# Side-chain swaps in an antibody Fv against a DUF3194 protein

The target was a DUF3194 domain-containing protein from Bacteroidota, and the sequence used may represent one domain of it. Its binding site was mostly helical and included a short loop.

Target sequence: MFSIKTITPVSAETLFSSLKTEFADYVNSRLGSNLAVEFAHVQDIINISFAEVIGVTTFTITVTGDELTLTHAPGGAEHNTALLEQHLTDFLNEKVS

Starting Fv: VH: EVQLLESGGGLVQPGGSLRLSCAASGFTFSKYSMHWVRQAPGKGLEWVSSIGSDGSKSYYNYKVKGRFTISRDNSKNTLYLQMNSLRAEDTAVYYCARWSVNGIQIWGQGTMVTVSS VL: DIQMTQSPSSVSASVGDRVTITCRASQGISTGLAWYQQKPGKAPKLLIYAADNLHSGVPSRFSGSGSGTDFTLTISSLQPEDFATYYCQQYYELPFTFGQGTRLEIK

Modelled complex:
Amino acid sequence: MFSIKTITPVSAETLFSSLKTEFADYVNSRLGSNLAVEFAHVQDIINISFAEVIGVTTFTITVTGDELTLTHAPGGAEHNTALLEQHLTDFLNEKVS
Amino acid sequence: EVQLLESGGGLVQPGGSLRLSCAASGFTFSKYSMHWVRQAPGKGLEWVSSIGSDGSKSYYNYKVKGRFTISRDNSKNTLYLQMNSLRAEDTAVYYCARWSVNGIQIWGQGTMVTVSS
Amino acid sequence: DIQMTQSPSSVSASVGDRVTITCRASQGISTGLAWYQQKPGKAPKLLIYAADNLHSGVPSRFSGSGSGTDFTLTISSLQPEDFATYYCQQYYELPFTFGQGTRLEIK
Repeated sequence: MFSIKTITPVSAETLFSSLKTEFADYVNSRLGSNLAVEFAHVQDIINISFAEVIGVTTFTITVTGDELTLTHAPGGAEHNTALLEQHLTDFLNEKVS
Repeated sequence: EVQLLESGGGLVQPGGSLRLSCAASGFTFSKYSMHWVRQAPGKGLEWVSSIGSDGSKSYYNYKVKGRFTISRDNSKNTLYLQMNSLRAEDTAVYYCARWSVNGIQIWGQGTMVTVSS
Repeated sequence: DIQMTQSPSSVSASVGDRVTITCRASQGISTGLAWYQQKPGKAPKLLIYAADNLHSGVPSRFSGSGSGTDFTLTISSLQPEDFATYYCQQYYELPFTFGQGTRLEIK
């Protein structure tokens, strides 16, 4: 579990828009890849999946006023998600700090 | 059996061109990003170029950008490296490599490129 | 660019010895670090990924540790087939870069 405290409140809707438009290029340009990244947004919750690699929801972001909380589901045995998580947290820090 | 088999290496003069090929078998080629990594004789390993799984995004080491072009044909399970304006410092064994988020898991056996007068 | 520095450049050891090879990144790479083994005339083989995960089929005498900038490959009891050159590689971000290699020789 990872949490970011923001200086000003952040809406899940605004964060979802940034993730949807920017994060795939952000991570792929750093890894030299073309991973398909899928996003779902319901109220204060954003789900992120790496479809061709893991095949299920990989990370969940919960937005509560001035705090973002990142959690993840256990990955498959063949695919370590730590690298993807690090790039996601770096992206989030850049967006809300 | 998962295999990567490089071909197209050889001797070429400075300023010349060469096209490397890498035939993939034993896995679903179109699902993986692919890389070229080179090793000069007696030296270490150097990343050259990467291409995304559908071929829409390509990335280059600054030393080769503008001279080398990576491409792939998913219908033929083949990765390519077009090398133009070759220089002596491009002399190396070129490895085809299958990438995942867990590093390079599969390497080819390499093909030797020698750039010499 | 993230530079990877291996230490030592070479090591001379006997069968049964414990060997430790270190790798230092010029900036933080989290756990985006792999170790490869290469024998003369052969392609590299993956040993360790994500700093400490053993690749399938690699003997358990190999282990990795570290995070951030300082990483270690350990061979707990050397076997005759372990004499090779070892490379670390960061894959945290492009350009991917390799250490200069550590040659492990029979004493």

Numbering runs sequentially along each chain and follows no antibody scheme. Binder residues are marked VH or VL, and unmarked residues belong to the target. All structures and binding effects described here were computed, and none was measured.

In the starting model, CDR-H1, CDR-H2 and part of CDR-L3 met the target between Asp25 and Asn34. CDR-H3 and the VL loops covered the helix from Asn80 to Asp90. Each variant was built on the best design so far, the incumbent, and compared with it.

## VL Y92F

The CDR-L3 swap VL Y92F was predicted to strengthen binding and became the incumbent. Tyrosine had rested against Leu83, Gln86 and His87 while hydrogen-bonding to Asp90. Phenylalanine kept that packing and a backbone hydrogen bond to His87, but gave up the bond to Asp90. A hydroxyl and a carboxylate must both shed water to pair, so that bond may not have repaid its cost.

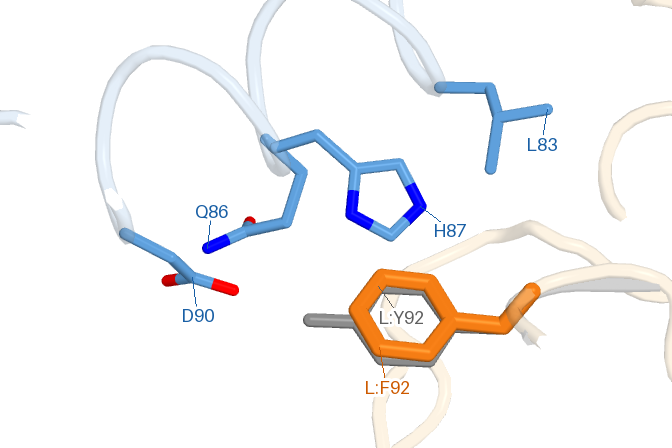
VL Y92F beside Leu83, Gln86, His87 and Asp90, with the old side chain gray, the new one orange and target residues blue. Here and below, any dashes link polar atoms that lie close in one sampled model; only those that persist from model to model count as bonds in the text.

## VH Y32L/V101R

VH Y32L/V101R was predicted to be tolerated without gain, so the incumbent stayed. VH position 32, in CDR-H1, had no lasting target contact with either side chain. In CDR-H3, arginine traded valine's packing against Leu84 for a salt bridge to Glu52, while contacts with Leu31 and Ser33 disappeared elsewhere. The new charge pair and the lost packing may have roughly cancelled.

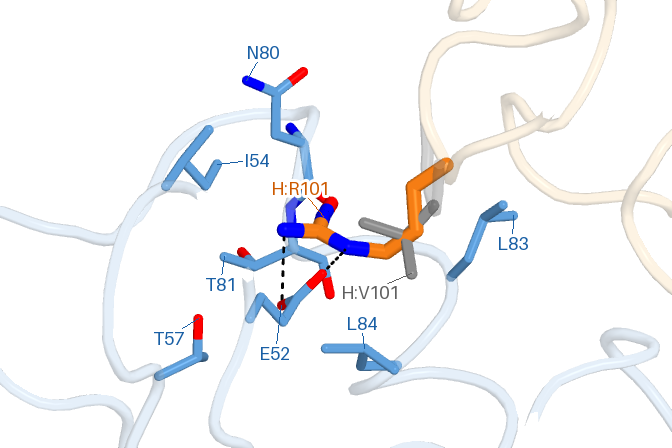
VH V101R with target residues including Glu52, Ile54 and Leu84.

## VH S53N / VL E93I

The calculation favored VH S53N / VL E93I, and both swaps were carried forward. In CDR-H2, asparagine still hydrogen-bonded to Asn34, although the backbone bond seen with serine was gone. In CDR-L3, isoleucine lay against Arg30 as glutamate had. The glutamate had formed no salt bridge there, so a nonpolar partner may have better suited the arginine's aliphatic stem. Neither swap was tested alone.

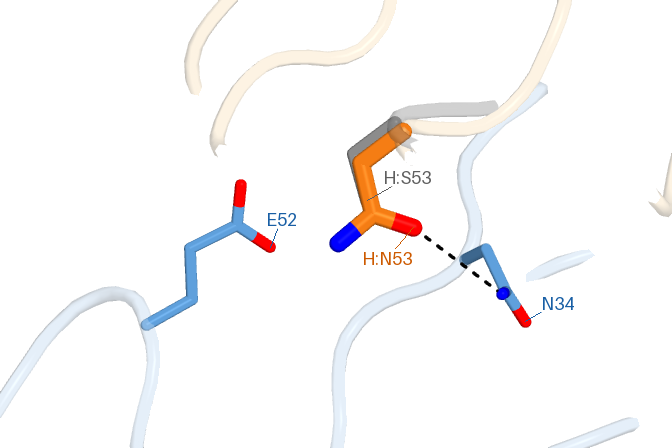
VH S53N near target Asn34 and Glu52.

## VH S33R/G52S

VH S33R/G52S was predicted to be severely damaging and was dropped. The CDR-H1 arginine kept serine's contact with target Ser33 and added a hydrogen bond to the Leu31 backbone. The new CDR-H2 serine, like glycine before it, only grazed the target loop. Nearby, VH Ser50 lost Gly32, and VH Tyr59 lost its Ser29 packing and its bond to the Ser33 backbone. Extra bulk from either swap may have unseated this closely fitted loop.

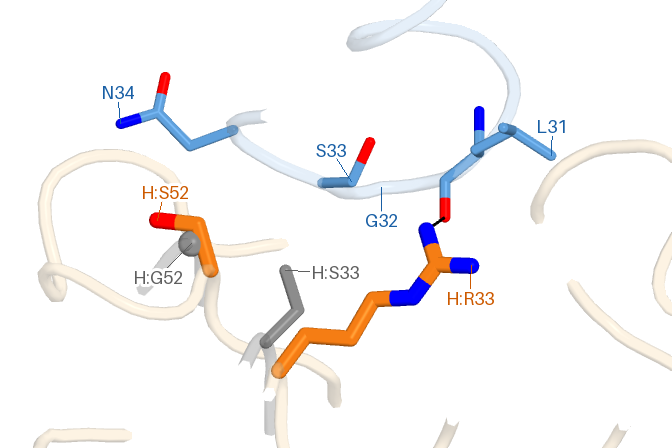
VH S33R/G52S alongside target Leu31, Gly32, Ser33 and Asn34.

## VH I104P / VL F96W

VH I104P / VL F96W was predicted to be advantageous, making this variant the incumbent. Neither residue at VH position 104, in CDR-H3, engaged the target steadily. In CDR-L3, tryptophan gave up phenylalanine's contact with Leu31, and VL Phe92 lost its packing against Leu83. The contacts did not explain the gain. An effect on loop shape or VH–VL packing was possible, but could not be assigned to either swap.

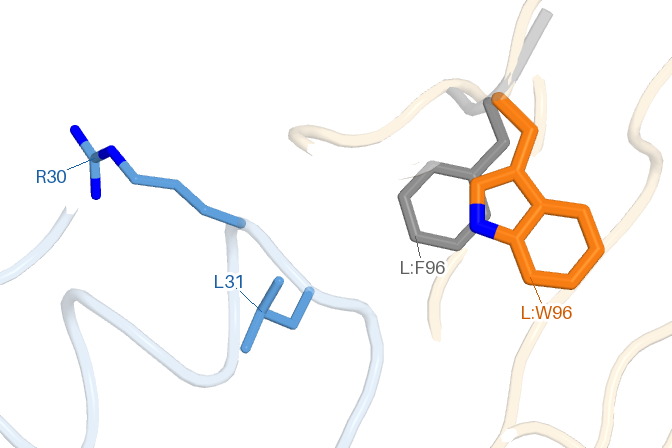
VL F96W with target Arg30 and Leu31.

## VL F92G

VL F92G was predicted to weaken binding sharply and was not kept. Glycine preserved the backbone hydrogen bond to His87 but had no side chain to lay against Gln86 and His87. The ring's coverage of this helix therefore appeared important, and glycine may also have loosened CDR-L3.

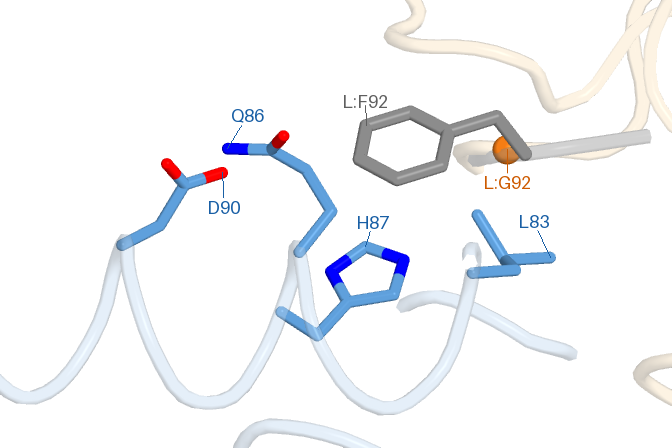
VL F92G facing target Leu83, Gln86, His87 and Asp90.

## VL F92Y

The reversion VL F92Y was strongly disfavored by the calculation, so phenylalanine remained. Tyrosine kept the Gln86 and His87 contacts and restored the hydrogen bond to Asp90, while VH Val101 shifted from Val53 to Ile54. As in the first variant, the design with the extra bond fared worse, suggesting that the hydroxyl cost more to accommodate than it returned.

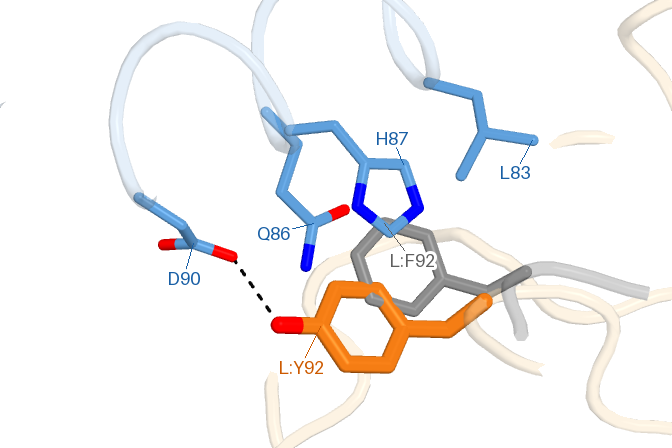
VL F92Y beside target Leu83, Gln86, His87 and Asp90.

## VH N102H

Predicted binding was essentially unchanged by VH N102H, which was not adopted. This CDR-H3 side chain exchanged its contact with Asn80 for contacts with Glu52 and His79, and neighboring VH Val101 lost Val53. The imidazole seemed to find an alternative resting place of similar value.

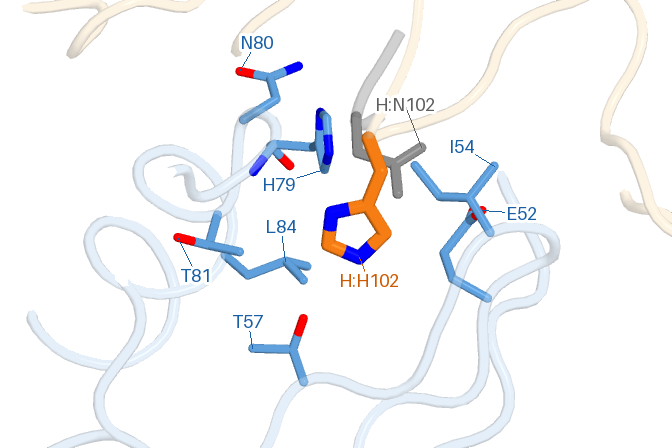
VH N102H among target residues including Glu52, His79 and Asn80.

## VL G32H

VL G32H was probably damaging in the prediction, and the incumbent stood. The CDR-L1 glycine had only brushed Leu83, whereas histidine packed against Ala82 and Leu83. VH Trp99 gained a bond to the Leu31 backbone and contact with Leu35, but VL Ser30 lost Gln86, and VH Val101 moved from Val53 to Ile54. These scattered changes suggested that the Fv had shifted to make room for the ring.

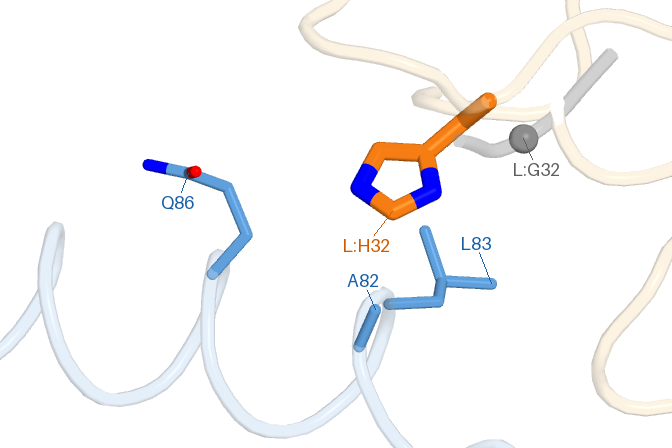
VL G32H next to target Ala82, Leu83 and Gln86.

## VH N53D / VL T31V

The calculation was indifferent to VH N53D / VL T31V, and neither swap was retained. In the incumbent, VH Asn53 only skimmed Asn34 and Glu52. Aspartate hydrogen-bonded to Asn34 but brought its negative charge close to Glu52, which may have offset the benefit. In CDR-L1, valine stayed as marginal to Ala82 and Leu83 as threonine had been. Elsewhere, VH Tyr59 gained packing against Asn28 and VH Val101 lost Val53.

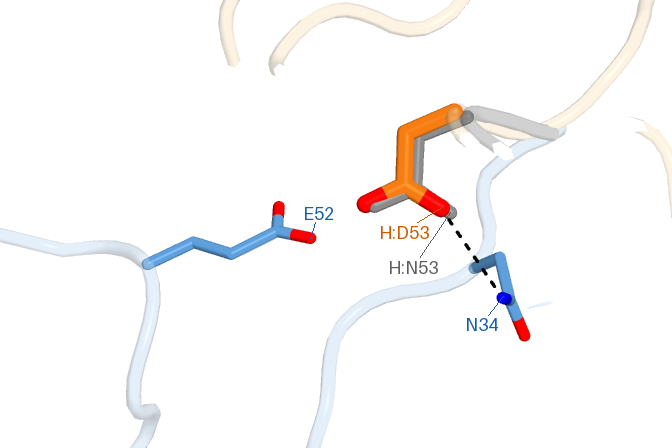
VH N53D with target Asn34 and Glu52.

## VL L94F

VL L94F was predicted to weaken binding greatly and was discarded. Like leucine, phenylalanine at this CDR-L3 position touched Leu31 and Gly32 and kept the main-chain hydrogen bond with Arg30. The losses appeared at VH Tyr59, which no longer bonded to the Asn28 backbone or lay against Ser29. The larger, stiffer ring may have crowded the region where VH and VL jointly held the target.

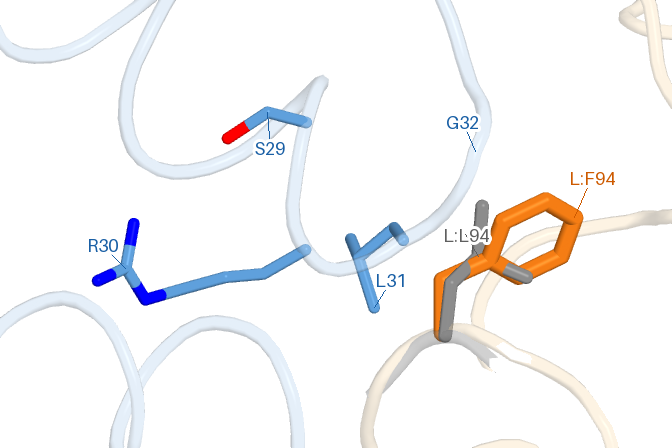
VL L94F against target Ser29, Arg30, Leu31 and Gly32.

## VL G32T

The calculation disfavored VL G32T, leaving glycine in place. Threonine turned a glancing approach to Leu83 into packing, with no contact lost to account for the decline. Taken with the less certain histidine result, this suggested that CDR-L1 needed either the space or the backbone freedom that glycine provided.

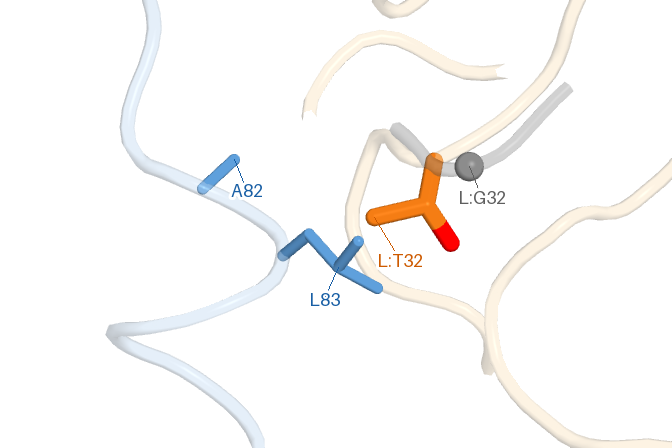
VL G32T near target Ala82 and Leu83.

## VH V101S / VL F92Y

Together, VH V101S / VL F92Y were predicted to be highly damaging and were set aside. Serine kept valine's contact with Leu84 but not with Val53, leaving a small polar group at a hydrophobic patch. Tyrosine added Leu83 packing and the Asp90 hydrogen bond. Because VL F92Y alone had already caused a large predicted loss, the serine's share remained unknown.

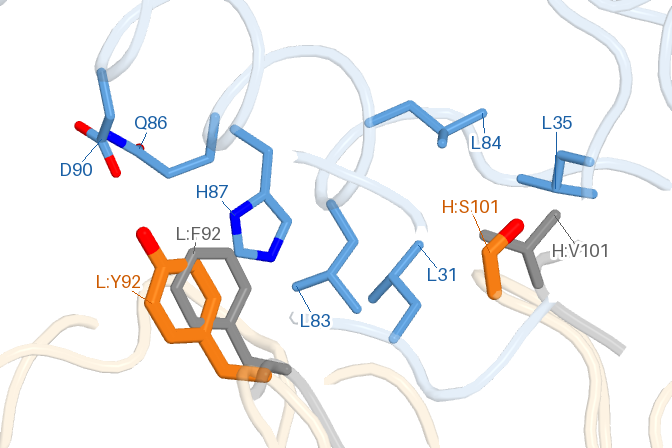
VH V101S / VL F92Y with target residues including Leu83, Leu84, His87 and Asp90.

## VH S50T / VL S30L

VH S50T / VL S30L was heavily disfavored by the calculation, and both serines stayed. In the incumbent, VH Ser50 in CDR-H2 sat against Gly32, and VL Ser30 in CDR-L1 against Gln86. The variant could not be placed reliably on the target, so its contacts were unknown. Both swaps added bulk at points of contact, making crowding a plausible but untested cause.

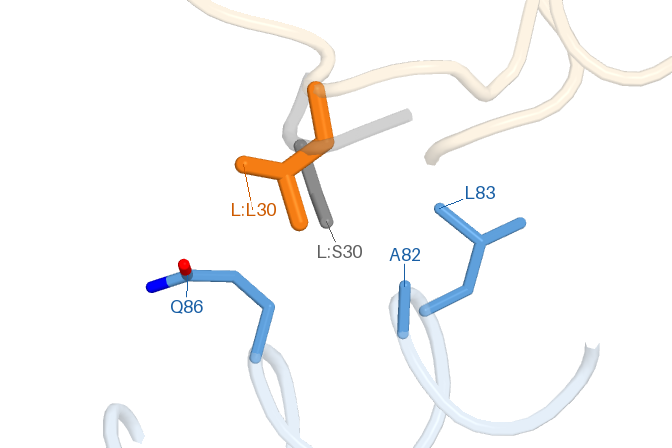
VL S30L with target Ala82, Leu83 and Gln86.

## VH S50Y/N102Y

VH S50Y/N102Y was predicted to weaken binding and was not carried forward. VH Tyr50 kept the Gly32 contact and bonded to the Ser33 backbone, while VH Tyr102 spread beyond Asn80 to Val53, His79 and Leu84. Although VH Asn53 gained packing against Asn34, VH Asp54 and VH Lys57 lost their hold on that residue, and VH Tyr59 lost its bond to Asn28. The disturbance to CDR-H2 may have outweighed the added aromatic surface.

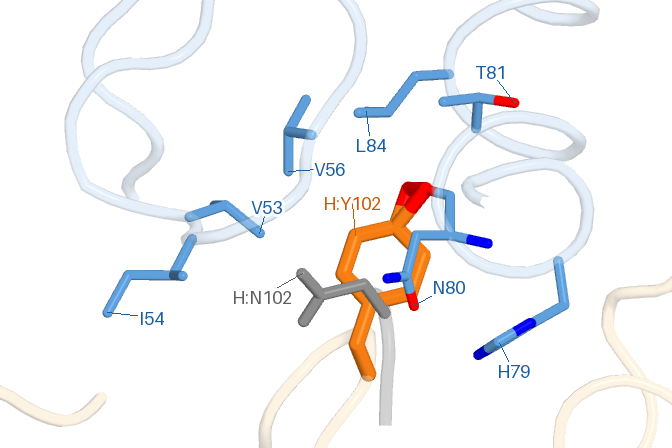
VH N102Y among target residues including Val53, His79, Asn80 and Leu84.

## VH Y59Q / VL F92H

The calculation strongly disfavored VH Y59Q / VL F92H, and the incumbent held. VH Tyr59 had bonded to the backbones of Asn28 and Ser33 while covering Ser29 and Gly32. Glutamine offered only a bond to the Ser29 backbone. VH Asp54 and VH Lys57 let go of Asn34, though VH Asn53 reached it and VH His35 engaged Gly32. VL His92 kept phenylalanine's contacts and added Leu83. The contact losses centered on CDR-H2, but either swap could have contributed to the decline.

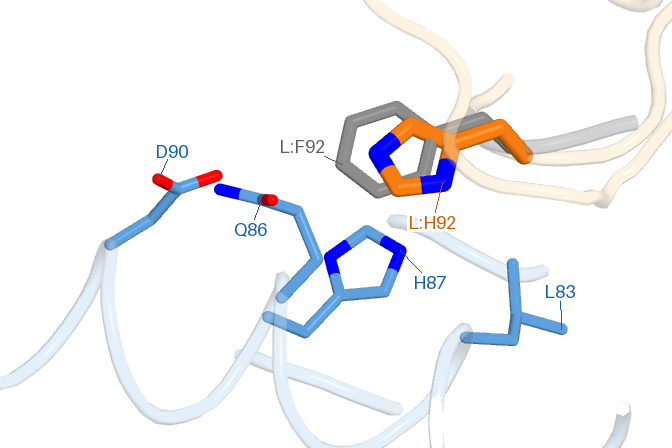
VL F92H facing target Leu83, Gln86, His87 and Asp90.

## VL D52S/F92Y

VL D52S/F92Y was predicted to be damaging and was not adopted. VL position 52, in CDR-L2, made no persistent target contact before or after. Tyrosine again bonded to Asp90 and here also touched Leu83. The decline was milder than with VL F92Y alone, so VL D52S may have compensated in part, though not through any direct contact of its own.

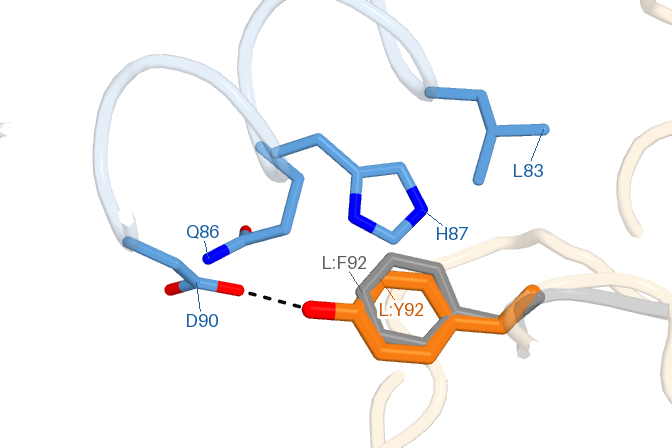
VL F92Y alongside target Leu83, Gln86, His87 and Asp90.

## The final design

The best design combined VH S53N/I104P with VL Y92F/E93I/F96W. The calculation favored it over the starting Fv by a wide margin, and its interface was modelled with confidence.

Final Fv: VH: EVQLLESGGGLVQPGGSLRLSCAASGFTFSKYSMHWVRQAPGKGLEWVSSIGNDGSKSYYNYKVKGRFTISRDNSKNTLYLQMNSLRAEDTAVYYCARWSVNGPQIWGQGTMVTVSS VL: DIQMTQSPSSVSASVGDRVTITCRASQGISTGLAWYQQKPGKAPKLLIYAADNLHSGVPSRFSGSGSGTDFTLTISSLQPEDFATYYCQQYFILPWTFGQGTRLEIK

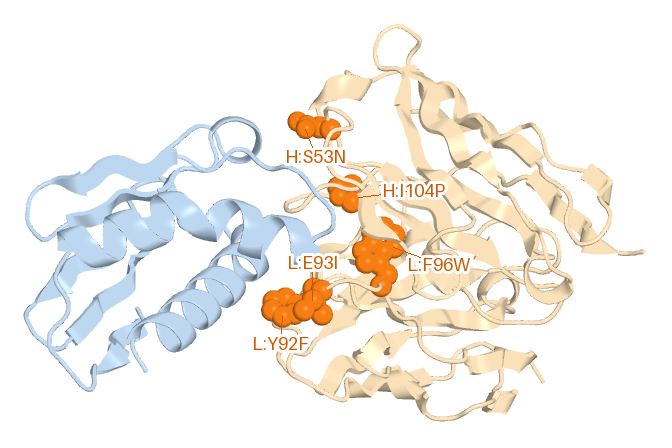
The final complex, with the target pale blue, the binder pale orange and side chains that differ from the start as orange spheres.

## What this target wants from a binder

The predictions favored a close fit around target Asp25 to Asn34. VH Tyr59 supplied both aromatic packing and hydrogen bonds to the target backbone, and every variant seen to lose one of those bonds fared worse. Polar VH Asp54 and VH Ser56 bonded to Asn34, while positively charged VH Lys57 paired with Asp25. Nonpolar VH Trp99, VL Ile93 and VL Leu94 covered Arg30 to Gly32.

On the helix from Asn80 to Asp90, the clearest preference was for phenylalanine at VL position 92, against Gln86 and His87. Both removing the ring and adding a hydroxyl were disfavored. Aromatic VL Tyr91 covered Leu83, and hydrophobic VH Val101 met Val53 and Leu84. CDR-H3 allowed some latitude, since variants carrying VH Arg101 or VH His102 were tolerated.

The predictions argued against enlarging VL Gly32 or VL Leu94. They also leaned toward small residues at VH positions 33, 50 and 52 and VL position 30, although that evidence came only from paired swaps. Added hydrogen bonds or packing were poor guides to predicted affinity, particularly when they came at the expense of CDR-H2's hold on the target loop.